Notebook on a nanobody against a response regulatory domain-containing protein from Alsobacter

The target is a response regulatory domain-containing protein from Alsobacter. Residues are numbered sequentially along each chain shown, not by an antibody scheme.

Target sequence: MMQHILMVDDDPFMGELAKGFLSGPETEVHGALSGEEAVRAMQSRRFDLVVTDIDMGKLDGLSLIRHIRSSATHASVPVLVVSGRKDLHAIDMARSLGASSFVSKPVNWRLLPYKVRELLTQTEARSVA

Starting nanobody, the first baseline: QVQLVESGGGLVQAGGSLRLSCAVSGRTSDIEILGWFRQAPGKEREFVAGILVEFDVTYVADSAKGRFTISRDNAKNSVYLQMDSLKPEDTALYYCAARLADGKSGSVRDKYMDYWGQGTQVTVSS

Modelled complex:
């Protein structure tokens, strides 16, 4: 079963890294360079995980989480936030808006796939139930 | 602070090759990304290639994919841009840039790079 991950970061380099590290036989990674692009992508298809950088313009990243949780199609999708450690208020706000999990920058690209697989397993369990 | 000094630019005929070098010095332990940007006259500065230092993972912009290669030599604290199959459209001032791992966005966008070199001119004649 193919699972779909949406990677939201205004830096195409981060999108290409995510495709390289997170794609596999059962996983496809789609990039979005802004919150607006991410919203359009979610209108076109279902995603099993959204990974977003809240540092890509503080208001844009937090607004995306709010949009997802109010969305008819993605309200329950896991949202993994990539954040810098120095922005504790943004992290607290992302949590209150409904972020599912967090990873700190700099991203540990060797460990990130395991975190992603854990979140995708939770999505699969919810969809069967 | 980080200092970046580019070299290796010059005049070359279309189809030719150049290798740019960037000597990196100062407090280099916090560098997350090393990259190359370019700016042609009258145009905005654009990303060309970058390397994620910890993992030696590279990305080359679509305009240069298949023709340019970025690499790093840790022993010499240097980053290189090998440019093959050069086209007149590649004519630009080429900059080396560094992004620190300090909690800012992990972007290679020029507004998020922390340090810049002075640039080296590449001119590709038809």
């Amino acid at each position: 079963m193919m699972q779909h991950i949406l990677m939201v970061d205004d830096d195409p380099f981060m999108g290409e890294l995510a495709k390289g590290f997170l794609s596999g036989p059962e996983t496809e990674v789609h990039g979005a360079l802004s919150g607006e692009e991410a919203v359009r992508a979610m209108q076109s298809r279902r995603f099993d995980l959204v990974v977003t950088d809240i540092d890509m313009g503080k208001l844009d990243g937090l607004s995306l989480i709010r949009h997802i949780r109010s969305s008819a199609t993605h309200a329950s999708v896991p949202v993994l936030v990539v954040s810098g450690r120095k922005d504790l208020h943004a992290i607290d706000m992302a949590r209150s808006l409904g972020a599912s999990s967090f990873v700190s920058k700099p991203v540990n690209w060797r460990l990130l796939p395991y975190k992603v697989r854990e979140l995708l397993t939770q999505t699969e369990a919810r969809s069967v139930a | 602070q980080v200092q970046l000094v580019e070299s290796g630019g010059g005049l070359v005929q279309a189809g030719g090759s150049l290798r740019l070098s960037c000597a990196v010095s100062g407090r280099t332990s916090d560098i997350e990304i090393l990259g190359w940007f370019r700016q042609a006259p009258g145009k905005e500065r654009e990303f060309v290639a970058g390397i994620l230092v910890e993992f030696d993972v590279t990305y080359v912009a679509d305009s240069a994919k298949g023709r340019f290669t970025i690499s790093r030599d840790n022993a010499k604290n240097s980053v290189y841009l090998q440019m093959d199959s050069l086209k007149p459209e590649d004519t630009a001032l080429y900059y080396c840039a560094a992004r620190l791992a300090d909690g800012k966005s992990g972007s290679v966008r020029d507004k998020y790079m922390d340090y810049w070199g002075q640039g080296t001119q590449v001119t590709v004649s038809s």

The structures and binding outcomes in this notebook are computational predictions, not measurements, and would need experiments to confirm them.

Trial 1 combines p.Phe55Tyr/p.Lys104Tyr/p.Gly106Tyr. In the baseline, Phe55 in CDR2 packs against target Trp109 and Arg110. In CDR3, Lys104 lightly touches target Lys105, and Gly106 grazes target Asp11, Met14 and Lys105. The calculation favors the triple mutant, which becomes the baseline. The binder shifts on the target: Tyr55 now packs on Leu17 and Phe21, Tyr104 on Lys105 and Pro106, and Tyr106 on Phe13, Met14 and Leu17, with a backbone hydrogen bond to Asp11. Tyrosine probably helps at 106 by supplying an aromatic surface that glycine lacks, though the three mutations are not separated.

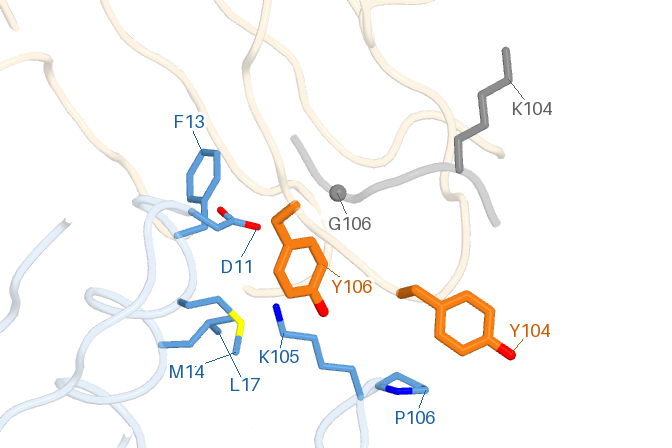
Close-up of p.Gly106Tyr and p.Lys104Tyr, with the old binder laid onto the new pose: old side chains gray, new ones orange, and target residues Asp11, Phe13, Met14, Leu17, Lys105 and Pro106 blue. Throughout, dashed lines are the polar contacts of just the one model drawn; a bond that most other predictions lack is treated as absent in the text.

Trial 2 tests p.Leu52Met/p.Tyr106Ile. Leu52, in CDR2, packs on target Phe13 and Leu17; Tyr106 makes the contacts just described. By the model, this pair is far less likely to bind, and the baseline stays. No reliable placement emerges, so there are no new contacts to read. Both newcomers are nonpolar, so lost greasiness alone is a poor explanation; the missing aromatic ring at 106 may matter.

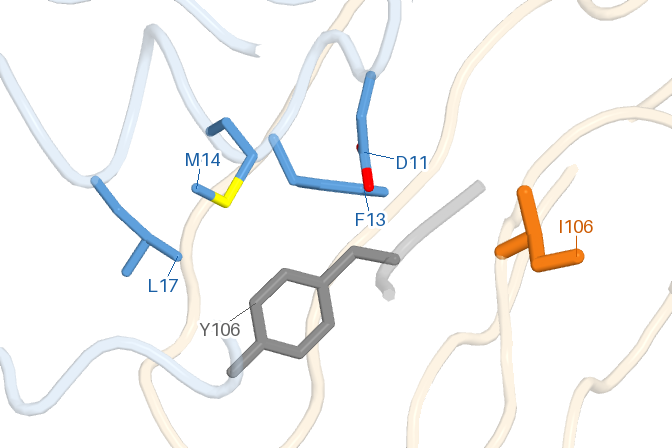
Close-up of p.Tyr106Ile, with the variant laid onto the earlier design's pose, near target Asp11, Phe13, Met14 and Leu17.

Trial 3 moves to the far end of CDR3 with p.Tyr112Lys/p.Asp114Asn. Neither original residue has a steady contact with the target. The pair is more likely to bind, by the model, and is carried forward as the baseline. Lys112 and Asn114 make no steady target contact either, so the contacts leave the gain unexplained.

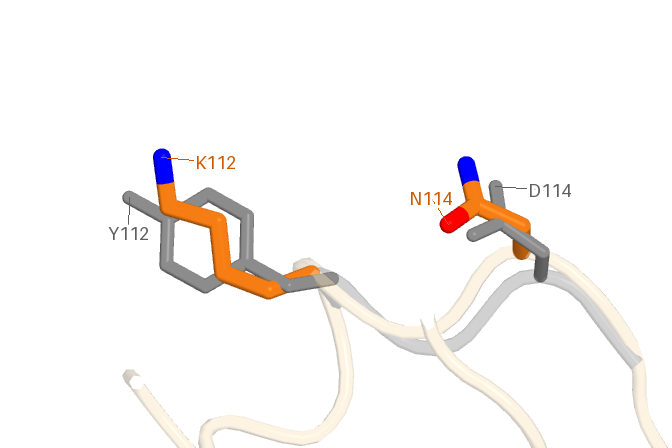
Close-up of p.Tyr112Lys and p.Asp114Asn, with no target residue close enough to be drawn.

Trial 4 brings together p.Leu52Glu/p.Tyr55Phe/p.Tyr104Ile. Leu52 still sits on target Phe13 and Leu17, Tyr55 on Leu17 and Phe21, and Tyr104 now packs on Gly84. The calculation strongly disfavors the combination, and the baseline is kept. The model offers no dependable pose. A likely contributor is Glu52, whose negative charge suits a nonpolar patch badly, but the trial cannot isolate it.

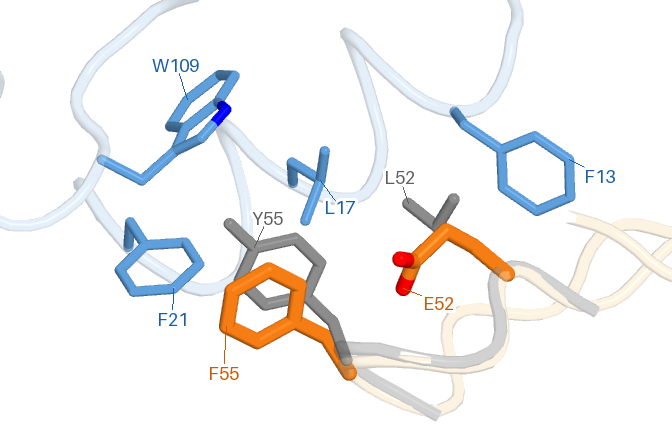
Close-up of p.Tyr55Phe and p.Leu52Glu, with the variant laid onto the earlier design's pose, near target Phe13, Leu17, Phe21 and Trp109.

Trial 5 pairs p.Thr58Pro in CDR2 with p.Ser107Gly in CDR3. Thr58 only brushes target Phe13 and Glu16, while the backbone of Ser107 hydrogen-bonds to Asp11. The double mutant is far less likely to bind, by the model; the baseline does not change. Its position on the target cannot be assigned with confidence. Proline stiffens a backbone and glycine loosens it, so altered loop shape is a plausible cause.

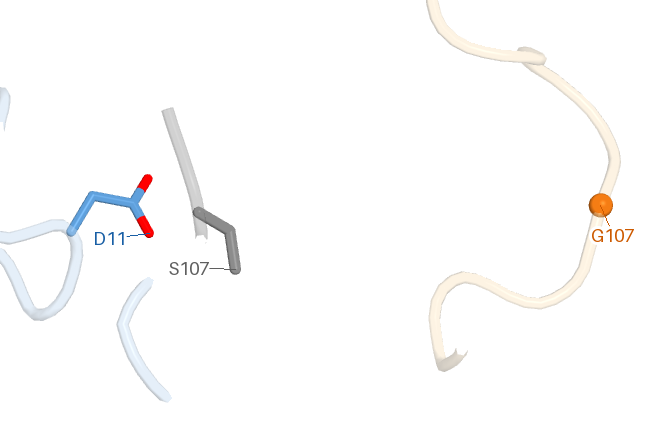
Close-up of p.Ser107Gly, with the variant laid onto the earlier design's pose, near target Asp11.

Trial 6 makes p.Ser107Tyr/p.Arg109Glu, both in CDR3. Ser107 offers its backbone hydrogen bond to target Asp11, and Arg109 forms a salt bridge with target Asp10. The calculation neither favors nor disfavors the change to any clear degree, so the baseline stands. Tyr107 hydrogen-bonds to Asp10 and packs on Asp10 and Asp11, while Glu109 has no steady contact; elsewhere, Val57 gains packing on Leu17. The new tyrosine contacts may offset the lost salt bridge.

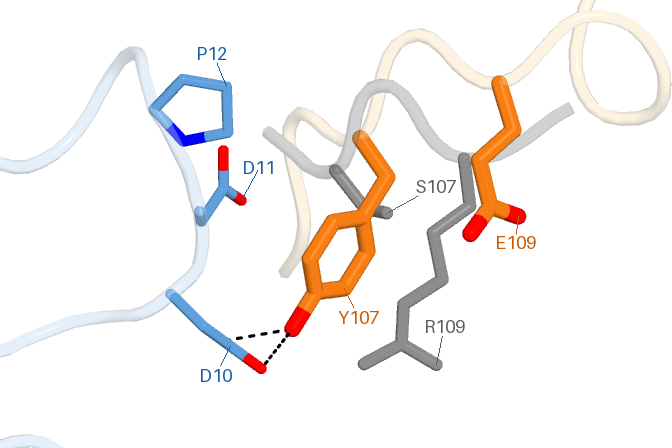
Close-up of p.Ser107Tyr and p.Arg109Glu near target Asp10, Asp11 and Pro12.

Trial 7 introduces p.Ile33Arg/p.Tyr55Ser. Ile33, in CDR1, packs on target Phe13, and Tyr55 covers Leu17 and Phe21. This pair is strongly disfavored by the calculation, leaving the baseline in place. No trustworthy complex is produced. Arginine brings charge to a nonpolar contact and serine gives up an aromatic ring; either could hurt, and the trial does not say which does.

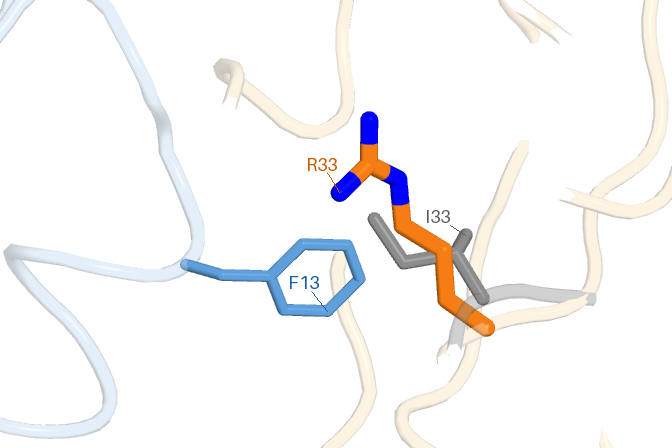
Close-up of p.Ile33Arg, with the variant laid onto the earlier design's pose, near target Phe13.

Trial 8 alters neighbors in CDR3, p.Gly103Asn/p.Tyr104Lys. Gly103 skims target Lys105 and Pro106, and Tyr104 packs on Gly84. By the model, the mutant is about as likely to bind as the baseline, which is retained. Asn103 has no steady contact and Lys104 only grazes Lys105. Little contact was at stake here, which may be why the effect is small.

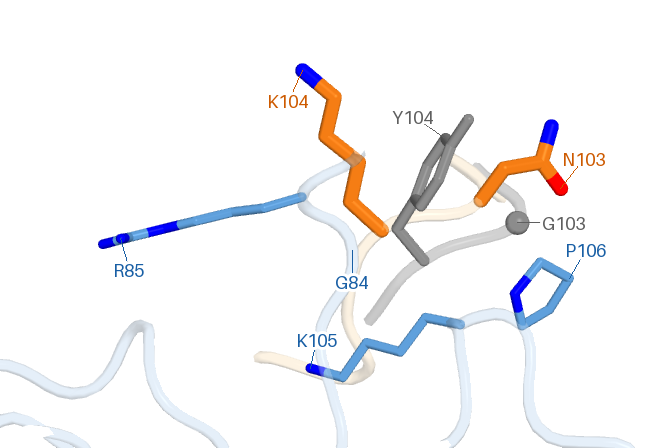
Close-up of p.Tyr104Lys and p.Gly103Asn near target Gly84, Arg85, Lys105 and Pro106.

Trial 9 applies p.Tyr55Ile/p.Tyr106Met/p.Arg109Phe. Tyr55 packs on target Leu17 and Phe21 from CDR2; Tyr106 packs on Phe13, Met14 and Leu17 from CDR3 and has its backbone bond to Asp11; Arg109 pairs with Asp10. Far less likely to bind, says the model, and the baseline remains. The complex is not resolved with any confidence. Two aromatic rings are lost from the contact surface at once, a reasonable suspect, though Arg109 changes too.

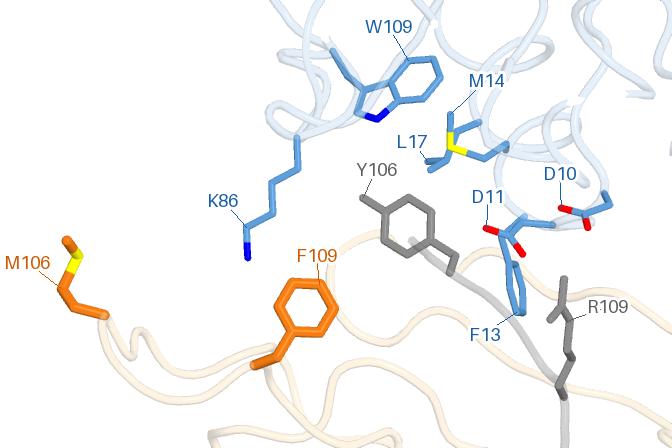
Close-up of p.Tyr106Met and p.Arg109Phe, with the variant laid onto the earlier design's pose, near target Asp10, Asp11, Phe13, Met14, Leu17, Lys86 and Trp109.

Trial 10 places three mutations in CDR2: p.Leu52Phe/p.Val57Pro/p.Tyr59Pro. Leu52 packs on target Phe13 and Leu17, Val57 on Phe13 and Glu16, and Tyr59 on Pro12 and Phe13. The calculation disfavors the set by a large margin, and the baseline holds. Again there is no pose to trust. Two prolines probably disturb the backbone of this loop, so the result says little about Phe52 itself.

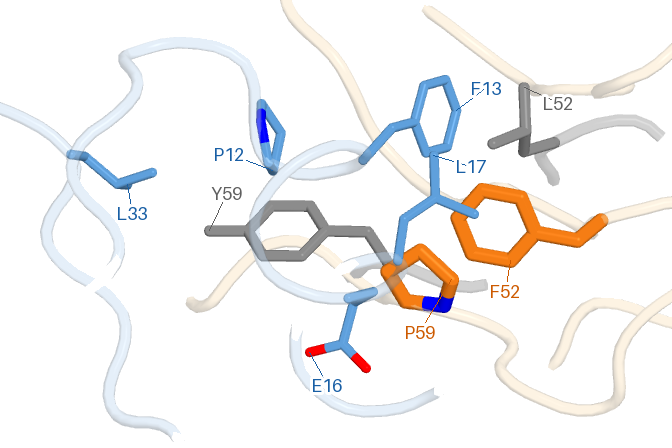
Close-up of p.Leu52Phe and p.Tyr59Pro near target Pro12, Phe13, Glu16, Leu17 and Leu33.

Trial 11 joins p.Tyr55Ile to p.Gly103Ser. Tyr55 packs on target Leu17 and Phe21; Gly103 merely skims Lys105 and Pro106. The pair is far less likely to bind, by the model, so the baseline is unchanged. No convincing pose is found. Since Asn was tolerated at 103 in trial 8, suspicion leans toward isoleucine, which is greasy but not aromatic.

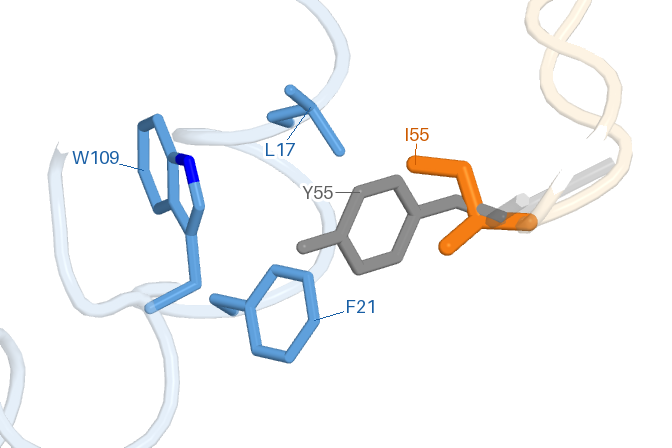
Close-up of p.Tyr55Ile, with the variant laid onto the earlier design's pose, near target Leu17, Phe21 and Trp109.

Trial 12 has p.Tyr55Ile with p.Val108Ala. Tyr55 keeps its place on target Leu17 and Phe21, and Val108, in CDR3, packs on Pro12 and Phe13. The calculation strongly disfavors the pair, and the baseline stays. The predicted placement is unreliable. Alanine offers less nonpolar surface than valine, which may add to the loss of the ring at 55.

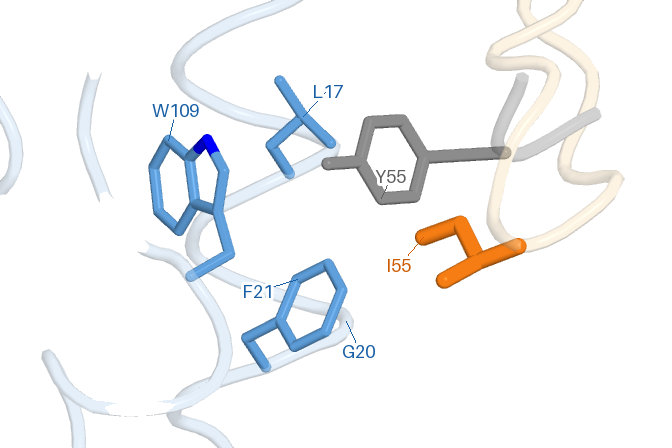
Close-up of p.Tyr55Ile near target Leu17, Gly20, Phe21 and Trp109.

Trial 13 changes CDR3 through p.Tyr104Gln/p.Ser105Gly/p.Ser107Trp. Tyr104 packs on target Gly84, Ser105 lightly touches Asp11, and Ser107 has its backbone bond to Asp11. This mutant is less likely to bind, by the model, and the baseline is kept. The binder shifts: Gln104 loses steady contact, Gly105 still just touches Asp11, and Trp107 packs on Asp10. A large, mostly nonpolar tryptophan is perhaps a poor partner for an acidic residue.

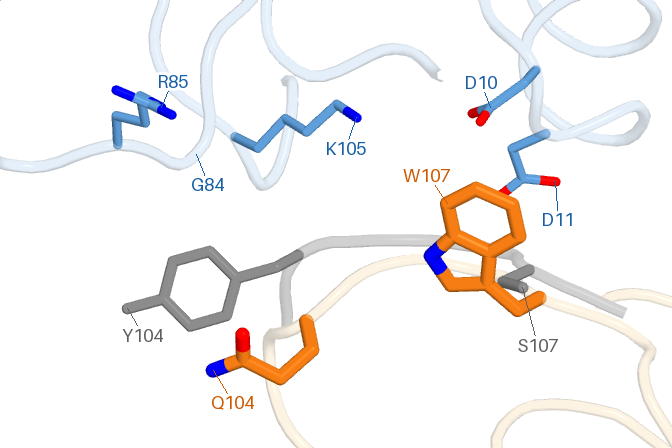
Close-up of p.Ser107Trp and p.Tyr104Gln near target Asp10, Asp11, Gly84, Arg85 and Lys105.

Trial 14 samples p.Asp30Asn/p.Lys111Asp/p.Lys112Asp, one residue in CDR1 and two in CDR3. None has a steady contact with the target. The calculation sees essentially no difference, and the baseline carries on. The new residues also stay clear of the target, although Ser107 loses its backbone bond to Asp11. The lack of contact fits this indifference, but it cannot be a general rule, given the unexplained gain in trial 3.

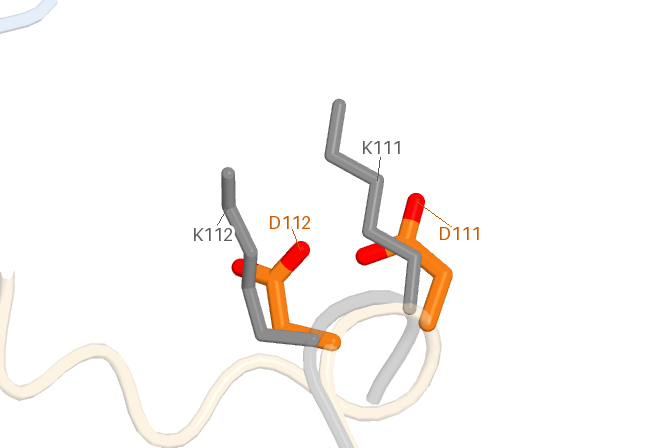
Close-up of p.Lys112Asp and p.Lys111Asp, with no target residue close enough to be drawn.

Trial 15 tries p.Val108Ile/p.Met113Phe in CDR3. Val108 packs on target Pro12 and Phe13; Met113 has no steady contact. The calculation favors this pair, and it becomes the baseline. Ile108 packs on the same two residues, Phe113 still touches nothing steadily, and the Ser107 backbone bond to Asp11 disappears. Isoleucine's slightly larger nonpolar side chain may fill the contact better, but Phe113 could also contribute.

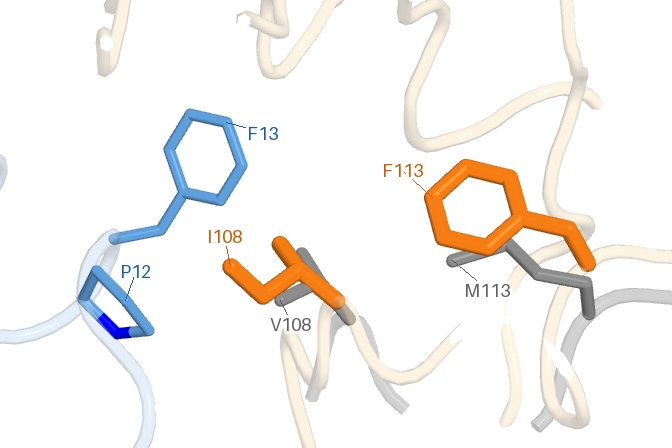
Close-up of p.Val108Ile and p.Met113Phe near target Pro12 and Phe13.

Trial 16 sets p.Val57Thr beside p.Tyr106Ser. Val57 packs on target Glu16 and Leu17; Tyr106 packs on Phe13, Met14 and Leu17 and has its backbone bond to Asp11. The double mutant is far less likely to bind, by the model, and the baseline is not replaced. Here a pose can be read: Thr57 keeps both contacts, but Ser106 reaches only Asp11, by packing and a hydrogen bond. Leu52 also loses Leu17. New contacts from Phe47 to Phe13, Arg99 to Asp11 and Tyr104 to Lys86 do not make up the difference. Serine is probably too small to replace tyrosine's nonpolar contacts.

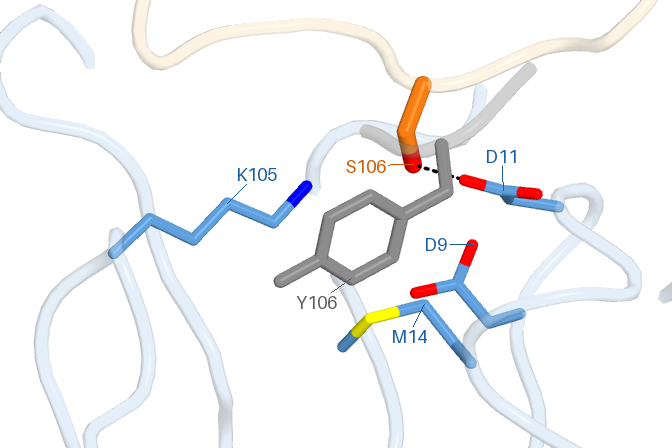
Close-up of p.Tyr106Ser, with the old binder laid onto the new pose, near target Asp9, Asp11, Met14 and Lys105.

The best design overall is the baseline set in trial 15, carrying p.Phe55Tyr/p.Lys104Tyr/p.Gly106Tyr/p.Val108Ile/p.Tyr112Lys/p.Met113Phe/p.Asp114Asn. The calculation favors it over the starting nanobody by a large margin, with moderate confidence in the predicted interface.

Final nanobody: QVQLVESGGGLVQAGGSLRLSCAVSGRTSDIEILGWFRQAPGKEREFVAGILVEYDVTYVADSAKGRFTISRDNAKNSVYLQMDSLKPEDTALYYCAARLADGYSYSIRDKKFNYWGQGTQVTVSS

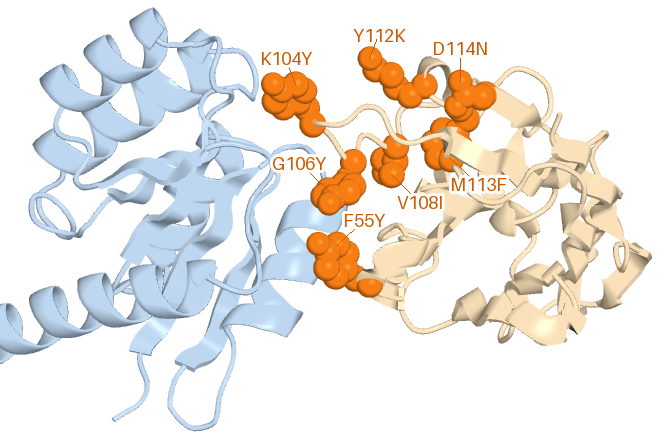
The whole final complex, with the target pale blue, the binder pale orange, and the side chains that differ from the start shown as orange spheres.

What this target wants, as far as the predictions go, is a nonpolar, partly aromatic surface over Pro12, Phe13, Met14, Leu17 and Phe21. Binder positions 33, 52, 55, 57, 59, 106 and 108 carry most of it. The predictions favor keeping Ile33 and Leu52, and avoiding charge at either; even Met and Phe at 52 fared badly, though always in company. Position 55 seems to favor an aromatic residue, since every trial with Ile or Ser there did far worse, again never alone. Tyr106 looks most valuable: Ile, Met and Ser all accompanied large losses. At 108, a branched nonpolar residue, Val or Ile, is favored over Ala. Val57 and Tyr59 are best kept, and proline avoided at 57, 58 and 59, although no trial isolates it. Some changes at the CDR3 edge look tolerable, such as Asn103 with Lys104 or Tyr107 with Glu109, though Trp107 appeared in a weaker design. Changes at 112 to 114 came with gains that the contacts cannot explain, so they are leads to test singly, not rules.